# Designing a minibinder against a TerB-C domain

A phenylalanine ring sits on a helix of our target, a TerB-C domain-containing protein from Eubacteriales, with acidic side chains nearby. All structures and binding effects here are computed, and only experiments could confirm them.

Target sequence: MEISNEQLKKFRDLKIRRSDLSEGGKIELFNVAPEQNKPVPIFPEHVITLLNRFKTQEISKARLLEWVNTVMFTDLFDYAEEYQNSIASVFSELEEIDEEGKDLTPEKFDLLLTALQNNTEA

Starting minibinder: DEERRRRRLRRFVKFQLRKLIRRFLYRNGLSFDFARRLYRFLLRLYETNPELFYFIIRAFFLP

Co-folded model of the target and the binder:
């Protein structure tokens, strides 16, 4: 069972969940190469959309973390080359927001959003 | 300046840990959820007890 670039783009765009990609656990995403060895790119706009949907409560903290960790721990996605440092710095902060003292406060939210908009490191 | 360097070092450690864990778990067929829990455990260990962190990395994750 191979994961198409179409499905990966749907996941990136928050239209499907990790369980949809793994077909309920039938596919271990940790071990899967992307179609034609071409990872789906992550651009700042995708991360900004994620953040905004969290702020408006359209997605939960658990769903935000699922998205971030899926991108970080697989070969299925890659940060767009010209934005790598900015996106990596933001992901480094986001993946810890369920830890004590590391919540995504309004102040941190604004810092991360600004970093993505300006292509700077958070 | 020193704080900026510390944050970048931590980010580098995170990157290296993800690579090590992916390679180790790939060879052993373990789950994505286990990889994330192991990653967080090792990262907290790096921050709280670096001597033990180094020992565990050498003992279990390197040849």
């Amino acid at each position: 069972m191979e994961i198409s670039n179409e499905q990966l783009k749907k996941f990136r765009d928050l239209k499907i969940r990790r369980s949809d990609l793994s077909e309920g656990g039938k596919i271990e995403l940790f071990n899967v190469a992307p179609e034609q060895n071409k990872p789906v790119p992550i651009f700042p706009e995708h991360v900004i959309t994620l953040l905004n949907r969290f702020k408006t409560q359209e997605i939960s903290k658990a769903r935000l973390l699922e998205w971030v960790n899926t991108v970080m721990f697989t070969d299925l996605f890659d940060y767009a080359e010209e934005y790598q440092n900015s996106i990596a710095s933001v992901f480094s902060e986001l993946e810890e927001i369920d830890e004590e003292g590391k919540d995504l406060t309004p102040e941190k939210f604004d810092l991360l959003l600004t970093a993505l908009q300006n292509n700077t490191e958070a | 300046d020193e704080e900026r360097r510390r944050r970048r070092l931590r980010r580098f450690v995170k990157f290296q840990l993800r690579k090590l864990i992916r390679r180790f778990l790939y060879r052993n067929g373990l789950s994505f959820d286990f990889a994330r829990r192991l990653y967080r455990f090792l990262l907290r260990l790096y921050e709280t007890n670096p001597e033990l962190f180094y020992f565990i990395i050498r003992a279990f994750f390197l040849p």

That ring is the target's F73. Binder helix 1 reaches it through R18, and helix 2 through F32 and Y39, while basic binder residues pair with target acids such as D75, E95 and E96. Every mutation is in the binder, and each mutant is compared with the template, the best design so far.

## 1. R11Q+F32R

How would you characterise the binding of R11Q+F32R?

Prediction: Greatly impaired, with no reliable bound arrangement.

In the template, R11 pairs with target E121, and F32 rests against target R18, N69, T70 and F73. Glutamine removes a charge, while the new arginine could repel target R18. Either might be responsible.

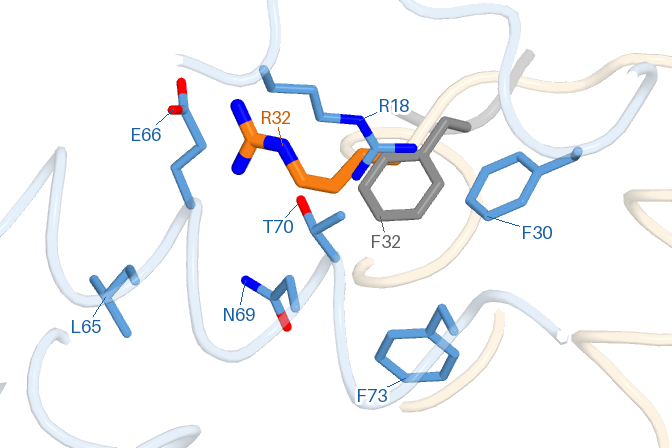
F32R near target R18, N69, T70 and F73, with the old side chain gray, the new one orange and target residues blue. These views use one predicted model apiece and draw its polar contacts as dashes; the text follows the consensus of the predictions, so the two can differ.

## 2. Y39D

Up, down or flat: where does Y39D take binding?

Prediction: Down, and the binder's placement becomes uncertain.

Y39, on helix 2, lies against target F73 and hydrogen-bonds to target E95. Aspartate probably loses on both fronts, offering no ring to the phenylalanine and a like charge to the glutamate.

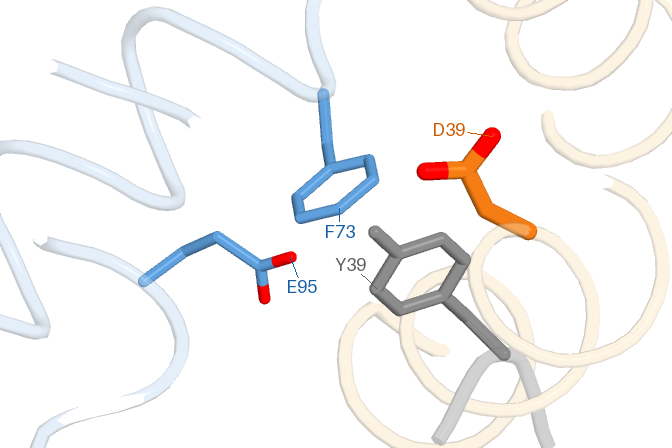
Y39D with target F73 and E95.

## 3. R22V

Does R22V compromise recognition of the target?

Prediction: No, recognition is essentially unaffected.

Position 22, on helix 1, gives up contact with target F30 and T74 and a salt bridge to D75. Valine touches target F73 instead, and binder R18 gains a hydrogen bond to the backbone of target M72. These changes may cancel. The template stays.

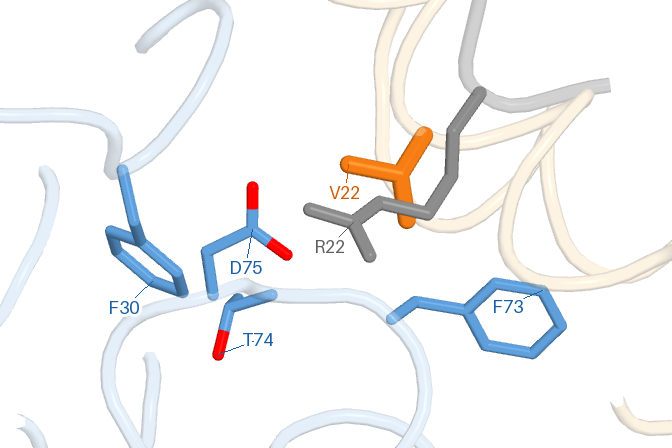
R22V with target F30, F73, T74 and D75.

## 4. R18M+F32I

Is R18M+F32I a gain or a loss for binding?

Prediction: Seemingly a large gain.

Methionine keeps the old arginine's contacts with target M72 and F73 and adds Y79, which binder F15 now reaches too. I32 leaves target F73, retains R18, N69 and T70, and adds I27 and T74. A flexible, uncharged chain plausibly suits the nonpolar patch around F73, but we cannot divide the credit. This mutant becomes the template.

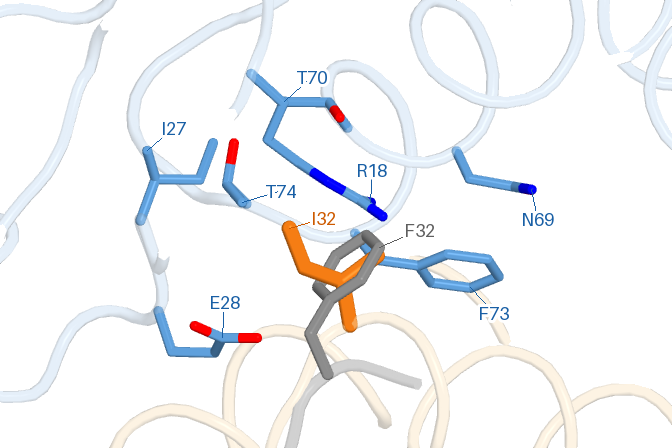
F32I with target R18, I27, N69, T70, F73 and T74.

## 5. L25S

Would L25S hurt the binder's grip?

Prediction: No, it would improve it.

In this template, L25 on helix 1 only grazes target F73, and serine makes no lasting contact. Binder R36 gains contact with that ring, while Y39 loses target M72. A smaller residue may let its neighbours settle, though the contacts offer no clear explanation. L25S is carried forward.

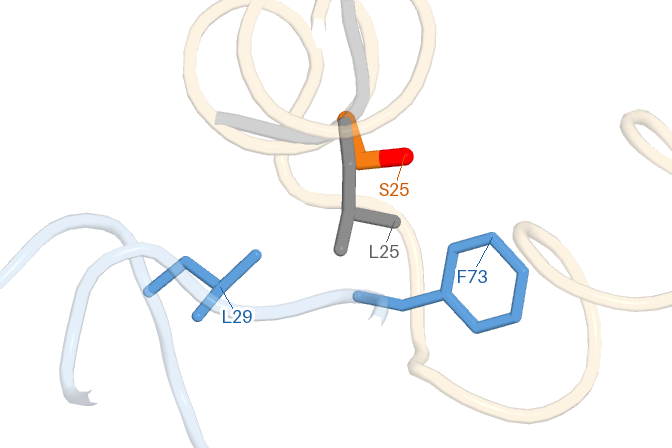
L25S with target L29 and F73.

## 6. K14R

If the binder carried K14R, would binding get stronger?

Prediction: No, it would weaken sharply.

K14, on helix 1, hydrogen-bonds to both the side chain and backbone of target S92 and bridges E95 and E96. Arginine keeps only E96, and binder R10 and R11 lose salt bridges too. The charge is unchanged, so the fit of lysine's compact tip is probably what matters.

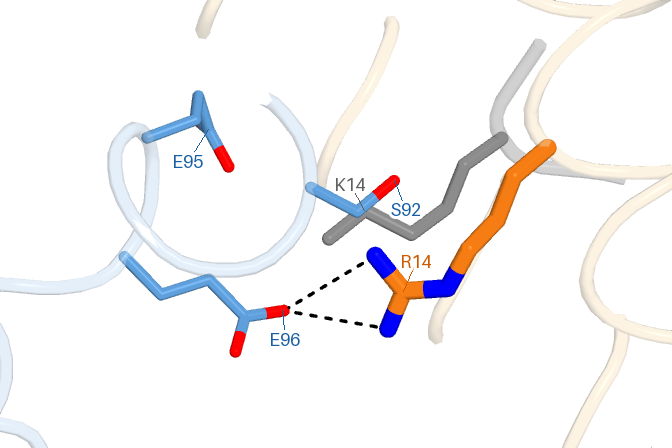
K14R with target S92, E95 and E96.

## 7. K14R+R40K

How would you describe the binding of K14R+R40K?

Prediction: Impaired.

R14 again holds only target E96. On helix 2, K40 keeps salt bridges to target E95 and E99 but loses D98 and the hydrogen bond to the E95 backbone. The drop is smaller than for K14R alone, so R40K appears to soften it, for reasons the contacts leave unclear.

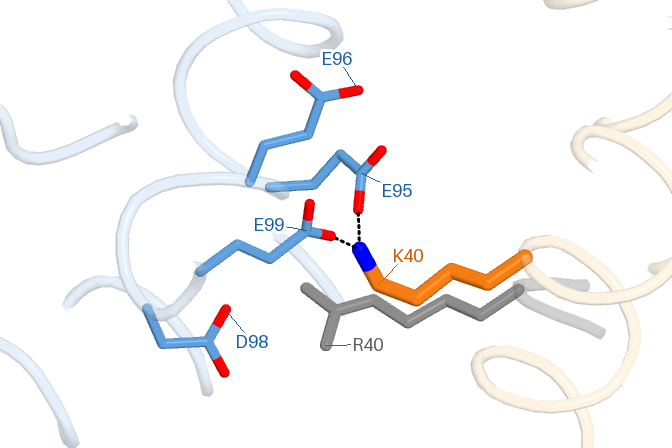
R40K with target E95, E96, D98 and E99.

## 8. R22I

Does R22I send binding up, down or nowhere?

Prediction: Down.

By now R22 hydrogen-bonds to the backbone of target V71, M72, T74 and F77, and pairs with D75 and D78. Isoleucine keeps only contact with F73. Why was the similar valine tolerated earlier? Probably because arginine lacked this network in the starting design, so there was less to lose.

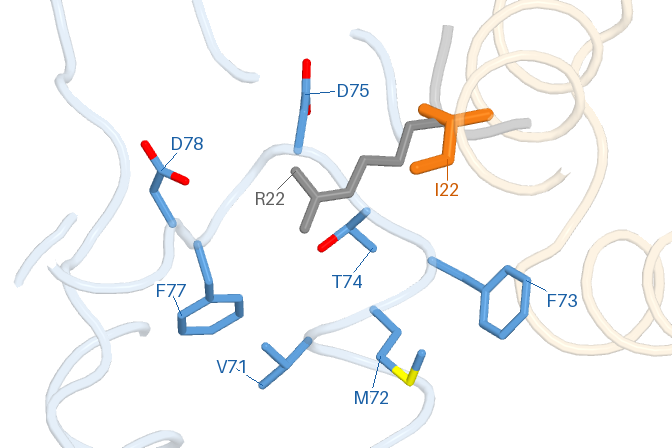
R22I with target V71 to D75, F77 and D78.

## 9. S31L

Does S31L compromise recognition?

Prediction: Yes, severely.

S31, in the loop between the binder's helices, has no persistent target contact. Leucine reaches target K26 and E28, but binder F15 loses target Y79 and Q84, and K14 fits less closely against target S92. Serine may help shape the turn, or leucine's bulk may tilt the binder.

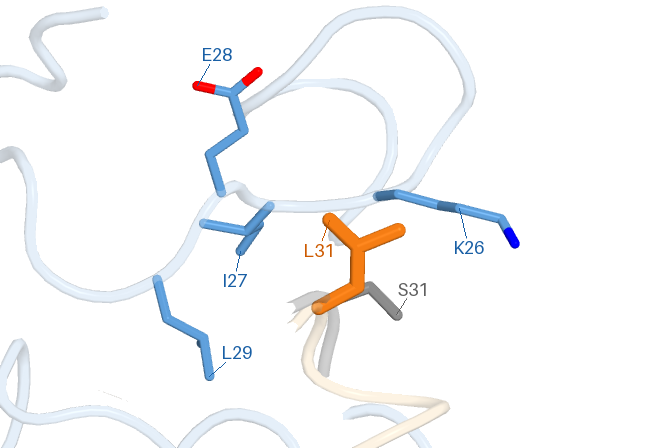
S31L with target K26, I27, E28 and L29.

## 10. R11V+R40A

Would you call R11V+R40A a gain or a loss?

Prediction: Seemingly a gain.

V11 trades a salt bridge to target E93 and a hydrogen bond to the A122 backbone for close contact with S89 and S92. A40 gives up target E95, D98 and E99. Meanwhile, binder R8 pairs with target E121, and R36 shifts from target D98 to E95. Exposed salt bridges may be worth little when neighbours can step in, though neither mutation is tested alone. This is the new template.

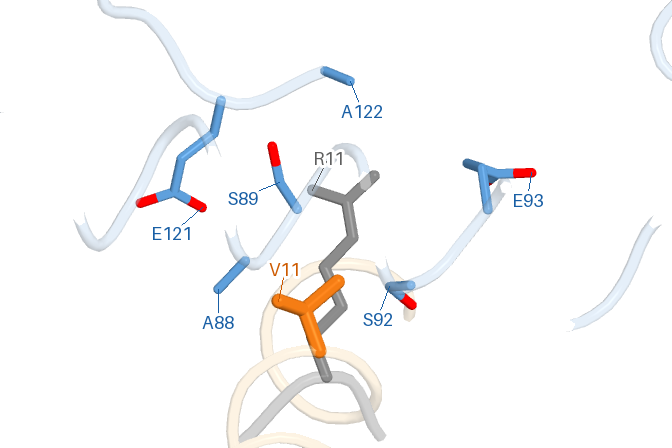
R11V with target A88, S89, S92, E93, E121 and A122.

## 11. R37A+A40K

Would R37A+A40K loosen the binder's hold?

Prediction: No, binding should hold about steady.

Position 37, on helix 2, makes no regular contact either way. K40 forms salt bridges with target E95 and E99, but binder R36 swaps its E95 bridge for one to target D98. The basic residues may simply be sharing out the same partners. We keep the template.

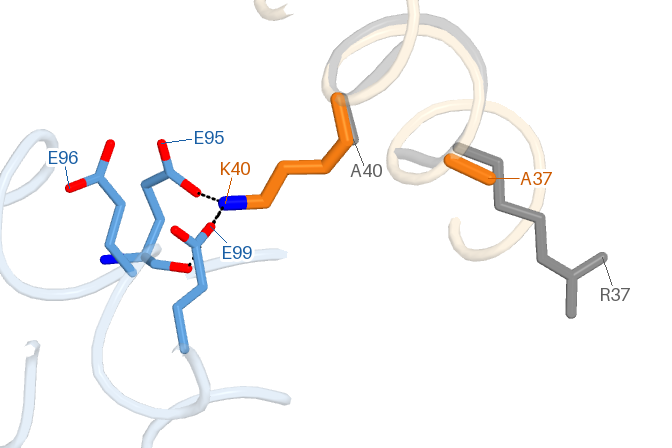
A40K and R37A with target E95, E96 and E99.

## 12. V11N+R22E

With V11N+R22E, would binding strengthen?

Prediction: No, it would become much weaker.

N11 replaces valine's snug contacts with a hydrogen bond to target S92. E22 touches target F30 and F73, but loses arginine's backbone hydrogen bonds and brings a negative charge near D75. That reversal is the likelier cause, although asparagine may contribute.

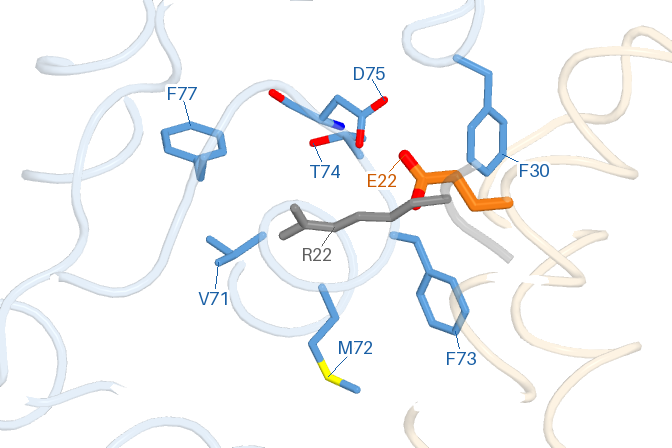
R22E with target F30, V71 to D75 and F77.

## 13. F15K+A35G

What binding outcome do you expect from F15K+A35G?

Prediction: Heavily impaired binding.

F15, on helix 1, nestles against target Y79, Q84 and A88, whereas lysine merely skims the area. On helix 2, glycine lacks the methyl group that A35 sets against target F73, and may also loosen the helix. Both remove nonpolar contact, so either could matter.

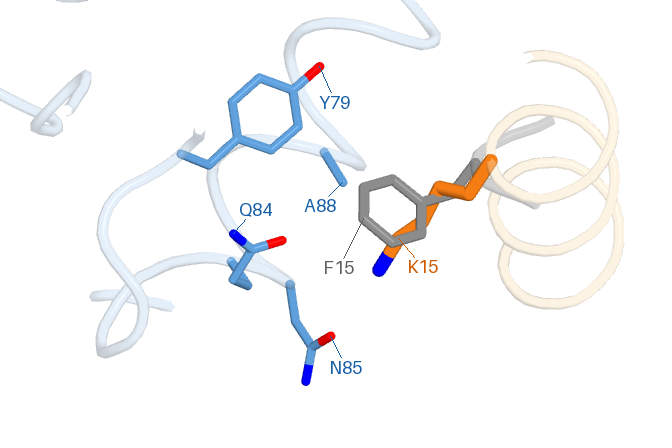
F15K with target Y79, Q84, N85 and A88.

## 14. R22Y+Y26D

Is binding up, down or flat with R22Y+Y26D?

Prediction: Far down, with no dependable placement on the target.

Tyrosine is unlikely to reproduce the hydrogen bonds from R22 to the target backbone, and has no positive charge for D78. Y26 only brushes target N31, V32 and D75, but aspartate there could be repelled by D75. The two effects cannot be separated.

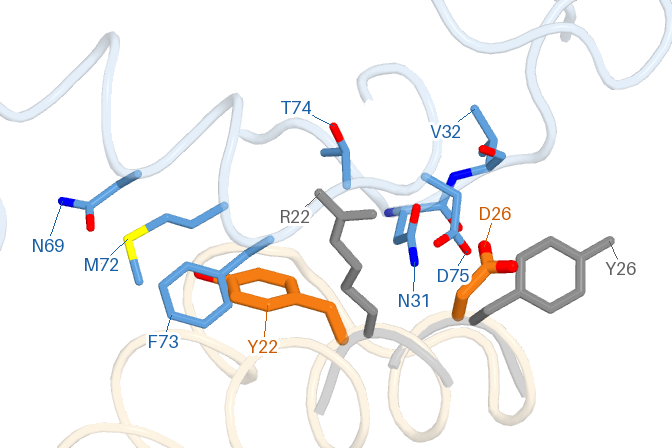
R22Y and Y26D, laid onto the template's pose, with target N31, V32, N69 and M72 to D75.

## 15. S25N+Y39R

Does recognition suffer with S25N+Y39R?

Prediction: Yes, badly.

N25 adds contact with target F30. R39 still touches target F73 and forms a salt bridge to E95, but loses M72, while binder F15, M18 and I21 each lose contacts. Together with Y39D, this suggests that neither charge replaces the ring, though S25N may share the blame.

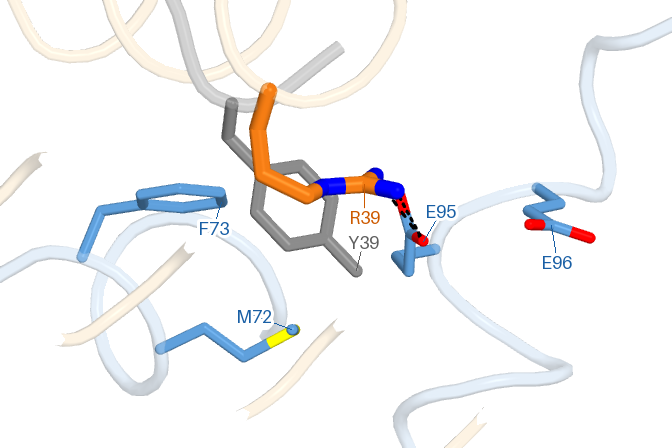
Y39R with target M72, F73, E95 and E96.

## 16. L30M

In your view, is L30M a gain or a loss?

Prediction: Seemingly neither; a wash.

At this binder loop position, leucine and methionine both make only glancing contact with target F30. Exchanging similar nonpolar chains at the rim apparently changes little, and the template stands.

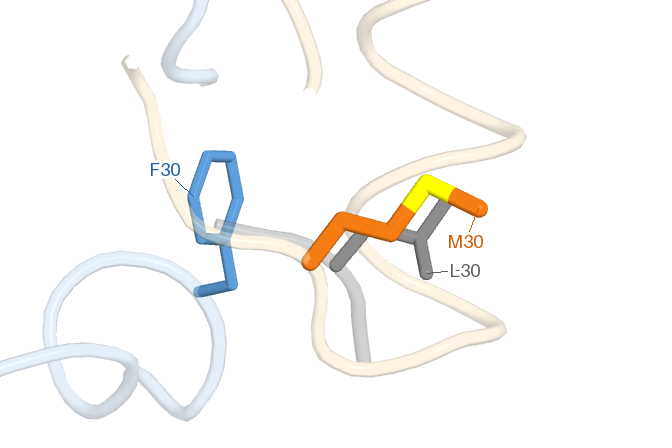
L30M with target F30.

## 17. R10K+R22T

Would R10K+R22T hurt the binder's grip?

Prediction: Yes, it would weaken it considerably.

K10, on helix 1, loses the salt bridge to target E96 yet stays near the like charge of K102. T22 still touches target F73 and T74 and hydrogen-bonds to the M72 backbone, but seems too short for the rest of arginine's network. Both losses may count.

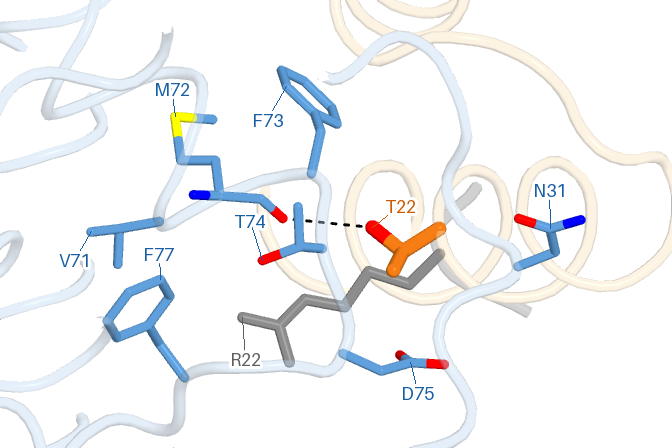
R22T with target N31, V71 to D75 and F77.

## 18. V11E+K14N

Would a binder carrying V11E+K14N bind more strongly?

Prediction: No, much more weakly, and no convincing complex emerges.

Glutamate replaces valine's fit against target S89 and S92 with a negative charge facing an acidic surface. Asparagine lacks the reach and charge that K14 offers target E95 and E96. Each is a plausible cause.

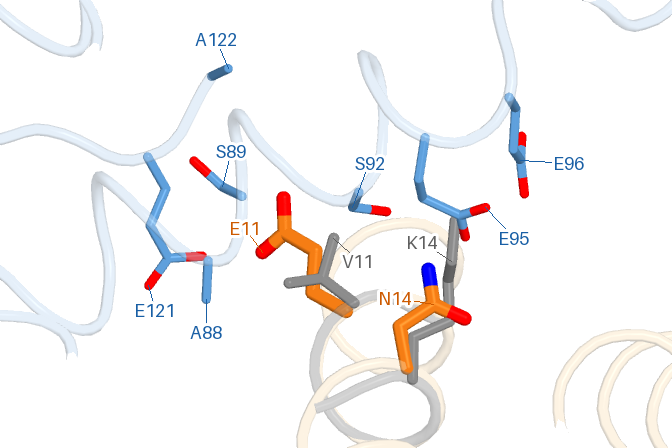
K14N and V11E, laid onto the template's pose, with target A88, S89, S92, E95, E96, E121 and A122.

## What this target wants

The best design is mutant 10, carrying R11V+R18M+L25S+F32I+R40A. It is predicted to bind far better than the start, with a confidently modelled interface.

Final sequence: DEERRRRRLRVFVKFQLMKLIRRFSYRNGLSIDFARRLYAFLLRLYETNPELFYFIIRAFFLP

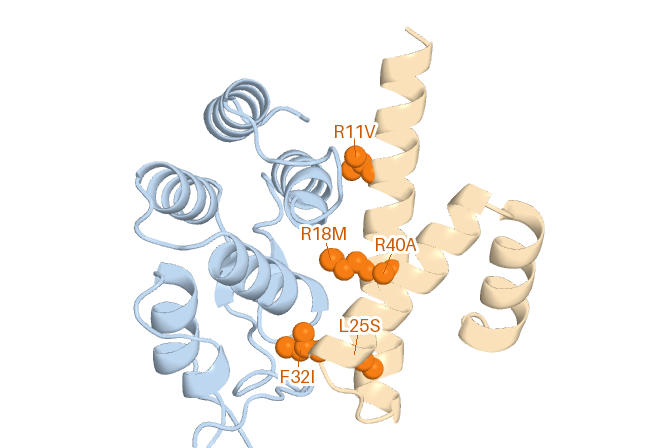
The final complex, with the target pale blue, the binder pale orange and side chains that differ from the start as orange spheres.

The predictions favor a largely nonpolar cover over target M72, F73 and Y79, made by binder F15, M18, I21, A35 and Y39, with I32 alongside at target N69 and T70. Tyrosine at 39 serves both target F73 and E95.

Around that cover, they favor precisely placed positive charges: lysine at 14 for target S92, E95 and E96, and arginine at 22 for the backbone just around target F73 and for D78. Small residues suit binder positions 11, 25 and 40, although only L25S is tested alone, and serine is preferred to leucine at 31.

They disfavor arginine at 14, charge at 39 and, on evidence from paired mutations, charge at 15 or 32 and acids at 11, 22 or 26. Extra salt bridges at the rim bring no clear predicted benefit, so a positive charge seems most useful where its shape also fits.